Designing a minibinder for a putative zinc protease domain

The binder covers a surface of strands and neighbouring loops on a putative ATP-dependent zinc protease domain-containing protein from Neptuniibacter. The structures and binding changes described here all come from computation, not experiment.

Target: MGKERIATGWQEWALLPELGLPPLQTKIDSGRQTSTLHAFMTEEFERDEQVYVRFCIHPKQNDHSDAIMCEAPILGKYEGTNKHGDPDNDYLIRTTIQMGQQQWPVELVITNMDDMTFRLLLGHSAIDGRLIVDPAATFLLGGPDDIIDNSPQKAEK

Starting binder, 85 residues: PSKREKIVALAKEIEKEFGNENAFEALALLQKSKEGKEFLKVRQEVYDEGILDSKETDELLIAMSQAHKNGKLDKYFKKFKEILQ

Here is the predicted structure of the unmutated complex.
């Protein structure tokens, strides 16, 4: 019994319901392995003997006036430096993504990279077996209000 | 020096004076304050005009949030506005 894949364009609206973010314009980039979420500030902390990362996202494309603070347990840490030699760590998290009416678990690298166009990029590990991507289309799954209205959390209220 | 260079230098000056401890608390306080919201509007205009790139714009935000937490937002926001004139 095969499950049908979701037809998408090369960009779609996606929701990360466990992070408390509004819908994000999301690039679907089957040419890369890993998915990324671009944050401008990160910090490790410990709560109840578990290690978390807190991080800040500018949720709207090309808008730096609004910042939303998120938290997630970390699965891993990638120590690194930026091009100026300053510490610039990346963090691996596991969270739920929603596209259209479907949700599934994904792993995201939280990274402090300057990507003004898209906050969320999905790599093939998140899309394999889930999405069929039409590179000539966009937003086949609808607009940002459609994804909010289809959310299980929204539907239960 | 260009407006960009002056603003980047201002952010570094603030970072040297106050450091970056408790940066998430400082940012939350800035975003909730009336004076902070005025700064955020001017900062967005600077980004929209292409004076700063996104990383420089975020570094200014982090620095000004520290100034605000330490009771110095008015001082440094005035300096920032003077650079823009």
């Amino acid at each position: 019994m095969g499950k049908e894949r979701i037809a998408t364009g090369w960009q779609e609206w996606a929701l990360l319901p466990e992070l408390g973010l509004p819908p994000l314009q999301t690039k679907i980039d089957s040419g890369r392995q890993t998915s990324t979420l671009h944050a401008f500030m990160t910090e490790e902390f410990e709560r109840d003997e578990q290690v978390y990362v807190r991080f800040c996202i500018h949720p709207k494309q090309n808008d730096h006036s609004d910042a939303i603070m998120c938290e997630a347990p970390i699965l891993g840490k990638y120590e690194g430096t930026n091009k100026h030699g300053d510490p610039d760590n990346d963090y691996l998290i596991r969270t739920t993504i929603q596209m259209g009416q479907q949700q599934w678990p994904v792993e995201l690298v939280i990274t402090n990279m300057d990507d003004m166009t898209f906050r969320l990029l999905l790599g093939h590990s998140a899309i394999d077996g889930r999405l069929i991507v039409d590179p000539a289309a966009t937003f086949l799954l609808g607009g940002p209000d459609d994804i909010i209205d289809n959310s299980p959390q929204k539907a239960e209220k | 020096p260009s407006k960009r260079e002056k603003i980047v230098a201002l952010a570094k000056e603030i970072e040297k004076e106050f450091g970056n401890e408790n940066a998430f608390e400082a940012l939350a306080l800035l975003q909730k304050s009336k004076e902070g919201k005025e700064f955020l509007k001017v900062r967005q205009e600077v980004y929209d005009e292409g004076i700063l790139d996104s990383k420089e714009t975020d570094e200014l935000l982090i620095a000004m949030s520290q100034a605000h937490k330490n009771g110095k937002l008015d001082k440094y926001f005035k300096k920032f506005k003077e650079i823009l004139q």

Every swap is made in the binder. Each mutant is compared with the working design, the best one so far.

Mutant 1. What do L27K and Q31N do? In helix 2, L27 rests against target F40, M41 and M69, while Q31 hydrogen-bonds to the target's A67 backbone. Prediction: The pair greatly destabilizes the complex, leaving no reliable binding pose. Lysine probably suits this nonpolar patch poorly, and the shorter asparagine may not reach the backbone.

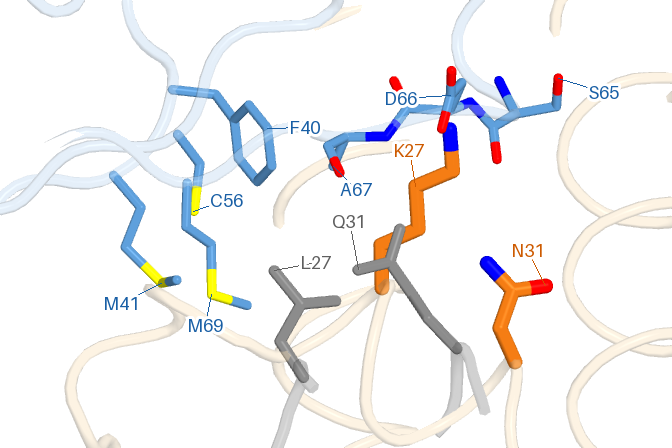
L27K and Q31N overlaid on the earlier pose near target F40, M41, A67 and M69, with old side chains gray, new ones orange and target residues blue. Only one of the repeated predictions is pictured each time, with dashes for its possible hydrogen bonds; some don't hold up in repeat predictions, and the text doesn't count them.

Mutant 2. How about F24R with R43Y? F24, in helix 2, lies across target M41, T42, E43, R54, F55, C56 and M69. R43, in helix 3, touches target H64 and hydrogen-bonds to its backbone. Prediction: The complex is strongly destabilized, and the binder's placement becomes uncertain. A charged, flexible arginine may be a poor substitute for a flat nonpolar ring, though R43Y could also contribute.

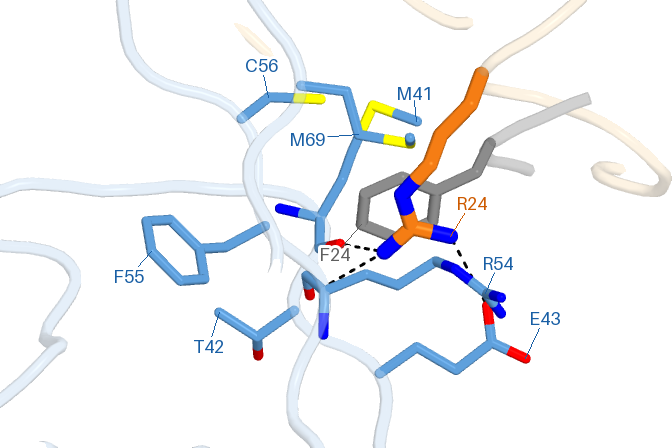
F24R beside target M41, R54, C56 and M69.

Mutant 3. What happens with S54L? This helix 4 serine sits against target M116. Prediction: The swap destabilizes the complex. Leucine contacts target H64 instead, while binder L27 loses target M41 and binder T57 loses H64. The added bulk may nudge the binder out of position.

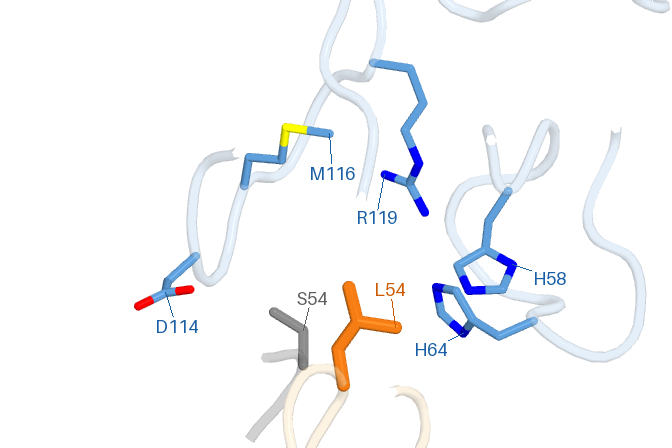
S54L near target H64 and M116.

Mutant 4. What comes of F24Y and K55L? F24 spans the target strands, and K55, in helix 4, only grazes target N112 and D114. Prediction: A large destabilization follows, with no dependable pose. Tyrosine's hydroxyl may be hard to accommodate, and leucine removes a positive charge near acidic D114.

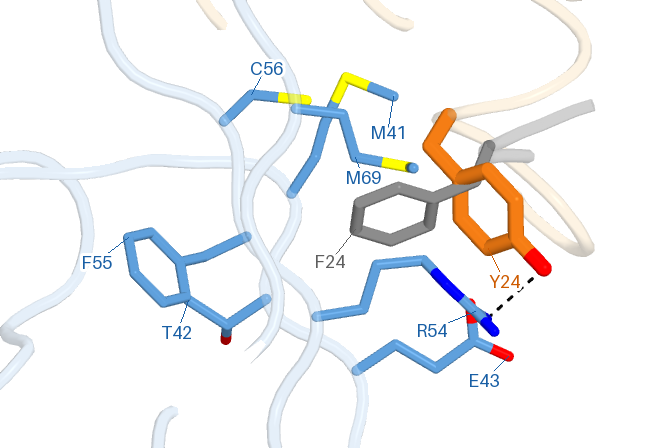
F24Y among target M41, E43, R54 and M69.

Mutant 5. And if F24Y is paired with Y47F? Besides the swap over the strands, this changes a helix 3 tyrosine that leans on target N62 and H64. Prediction: This mutant destabilizes the complex, and its pose is unresolved. Both F24Y mutants fare poorly, which casts suspicion on the added hydroxyl, although neither tests it alone.

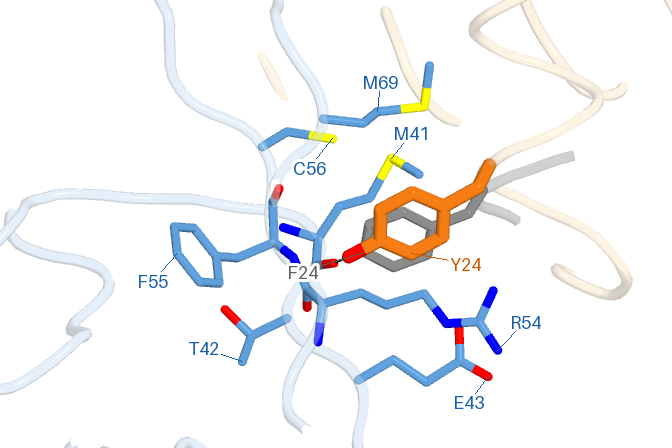
F24Y facing target M41, F55, C56 and M69.

Mutant 6. What is the effect of A23P and D53S? A23, in helix 2, just brushes target M41, and loop residue D53 has no lasting target contact. Prediction: Together they stabilize the complex, and both enter the working design. P23 nestles against M41 and S53 hydrogen-bonds to target D114. Binder K55 also meets D114, while binder S54 leaves target M116. Closer packing and one less negative charge near D114 may both help.

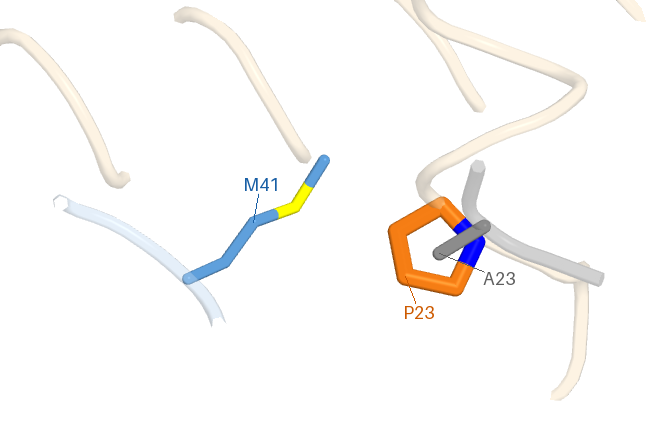
A23P next to target M41.

Mutant 7. What about R43T with D58L? R43 hydrogen-bonds to the target's H64 backbone. D58, in helix 4, touches target F40 and hydrogen-bonds to target H58 and H64. Prediction: These swaps sharply destabilize the complex, and no convincing pose emerges. Leucine cannot hydrogen-bond to the histidines, and threonine may be too short to reach H64.

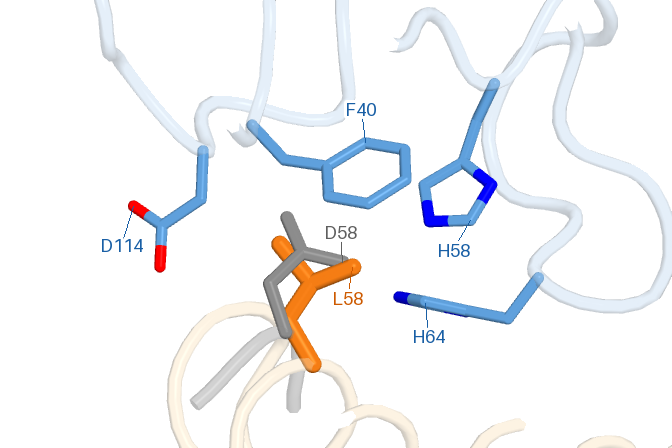
D58L near target F40, H58 and H64.

Mutant 8. How do F24E and S53E fare? F24 covers the strand surface, and S53 hydrogen-bonds to target D114. Prediction: The complex is heavily destabilized, with the binding arrangement in doubt. One glutamate likely brings charge onto the methionine patch and near target E43, while the other may repel D114.

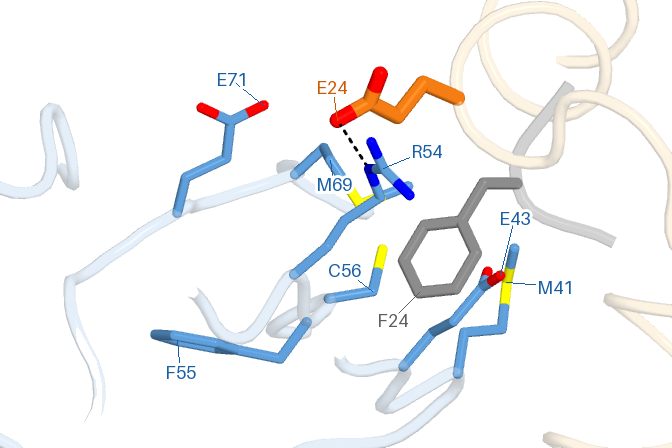
F24E among target M41, E43, R54 and M69.

Mutant 9. What if the same positions take F24M and S53P? The contacts in question are again the ring's with the strands and the serine's with target D114. Prediction: The result is a large destabilization of the complex. M24 keeps all the ring's partners except target E43, and P53 makes no steady contact. The lost hydrogen bond, a constrained loop or a looser methionine fit could each be responsible.

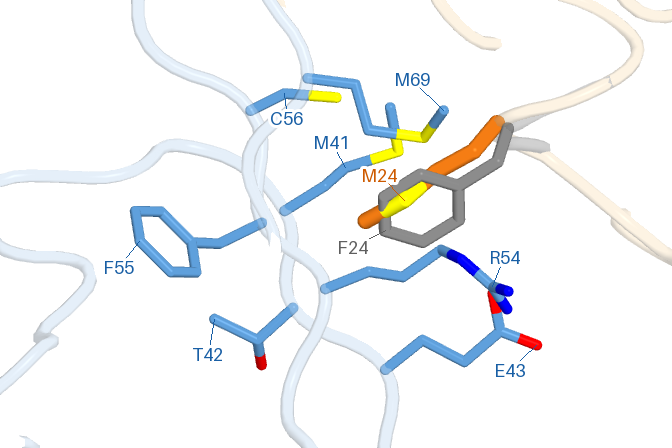
F24M against target M41, R54, C56 and M69.

Mutant 10. What follows from N22K and I62V? Loop residue N22 skims target E43, and I62, in helix 4, presses on target M41. Prediction: The combination destabilizes the complex. K22 finds no steady partner, though V62 still reaches M41. Binder Q31 loses its bond to the target's A67 backbone, and binder E15 approaches the similarly charged target D86, suggesting an unfavorable shift of the binder.

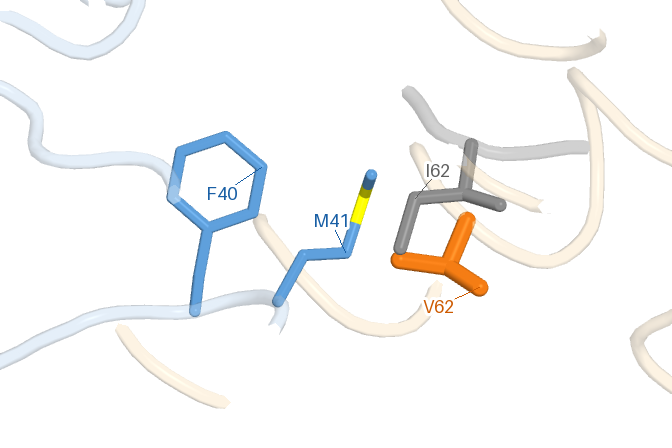
I62V beside target F40 and M41.

Mutant 11. What does T57I change? In the working design, this helix 4 threonine makes only glancing contact with target H64. Prediction: The stability of the complex is essentially unchanged, so T57 stays. Isoleucine does pack against H64, but that contact apparently adds little.

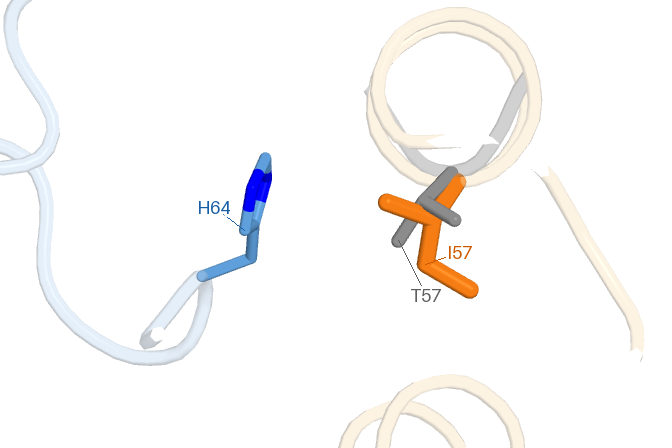
T57I next to target H64.

Mutant 12. How does the complex respond to F24K and L61F? F24 lies on the strands, and L61, in helix 4, contacts target F40. Prediction: It is severely destabilized, and no pose can be trusted. Lysine probably cannot replace the ring's nonpolar packing, and the larger F61 may crowd F40.

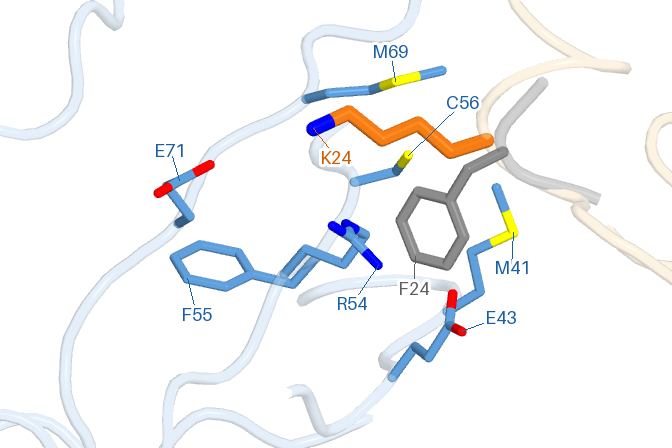
F24K overlaid on the earlier pose near target M41, E43, R54 and M69.

Mutant 13. What do L40S and D58N bring? L40, in helix 3, hardly reaches target S65. D58 touches target F40 and hydrogen-bonds to target H58 and H64. Prediction: The pair stabilizes the complex and joins the working design. S40 remains marginal, N58 keeps F40 and H58 but drops the H64 bond, and binder S54 now packs against H64. These contacts do not clearly explain the gain.

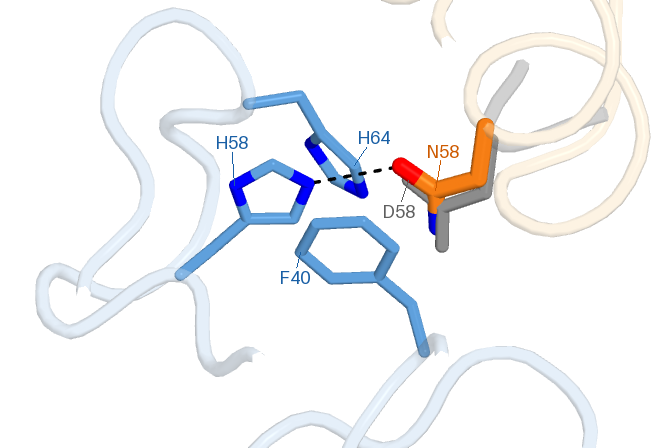
D58N near target F40, H58 and H64.

Mutant 14. What does R43M do by itself? The arginine hydrogen-bonds to the target's H64 backbone. Prediction: This single swap stabilizes the complex and is kept. Methionine packs against H64, binder Q44 gains a hydrogen bond to that histidine, and binder S54 stops packing on it. A long, uncharged side chain seems to suit this spot better than arginine.

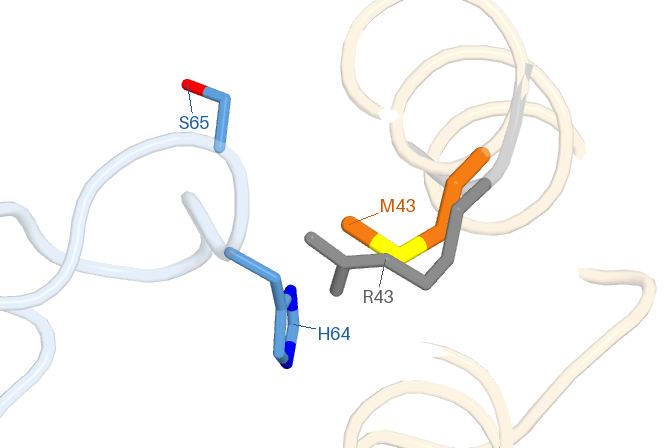
R43M beside target H64 and S65.

Mutant 15. What about S54D with N58D? S54 now hydrogen-bonds to target H64, while N58 touches target F40 and hydrogen-bonds to target H58. Prediction: The two swaps stabilize the complex and are carried forward. D54 keeps the H64 bond and packs against H64 and target M116, while D58 bonds to both histidines. Binder K55 forms a salt bridge with target D114, and binder Q44 trades its new H64 bond for one to the target's S65 backbone. The aspartates probably strengthen the polar network around the histidines. Since position 58 returns to aspartate, the earlier gain may have owed more to L40S.

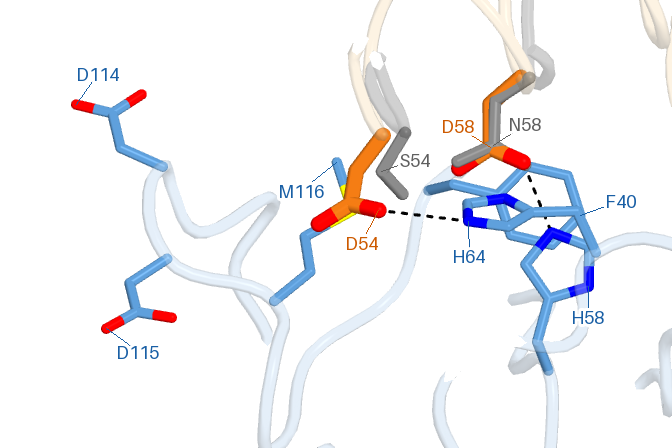
S54D and N58D near target F40, H58, H64 and M116.

Mutant 15 is the best design overall. It carries A23P, L40S, R43M, D53S and S54D, and is predicted to form a much more stable complex than the starting binder, with a confidently modelled interface.

Final binder: PSKREKIVALAKEIEKEFGNENPFEALALLQKSKEGKEFSKVMQEVYDEGILSDKETDELLIAMSQAHKNGKLDKYFKKFKEILQ

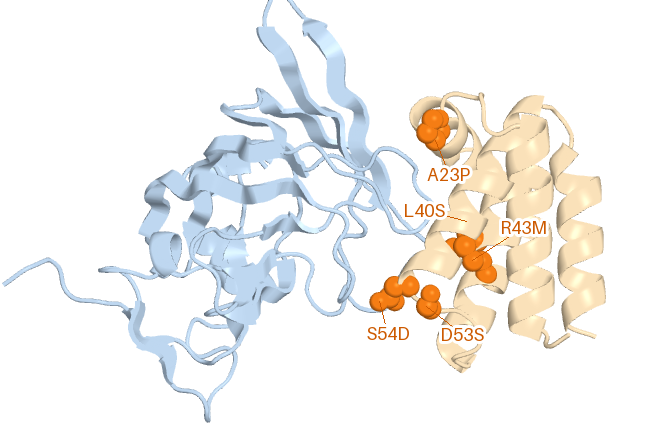
The final complex, with the target pale blue, the binder pale orange and side chains that differ from the start as orange spheres.

What does this target want? On the strands around target F40, M41 and M69, the predictions favor nonpolar binder residues: phenylalanine at 24, supported by P23, L27 and I62. Every mutant replacing F24 is predicted to bind worse, although each carries a second swap.

Around target H58 and H64, the predictions favor methionine at binder position 43 and small hydrogen-bonding side chains at 54 and 58, with aspartate at both in the best design. Binder Q31 and Q44 bond to the target's loop backbone, and Y47 rests on that loop. Near target D114, the favored combination is a neutral serine at binder position 53 and lysine at 55.

The predictions argue against charge at binder positions 24 and 27, acidic residues at 53, and leucine at 54 or 58.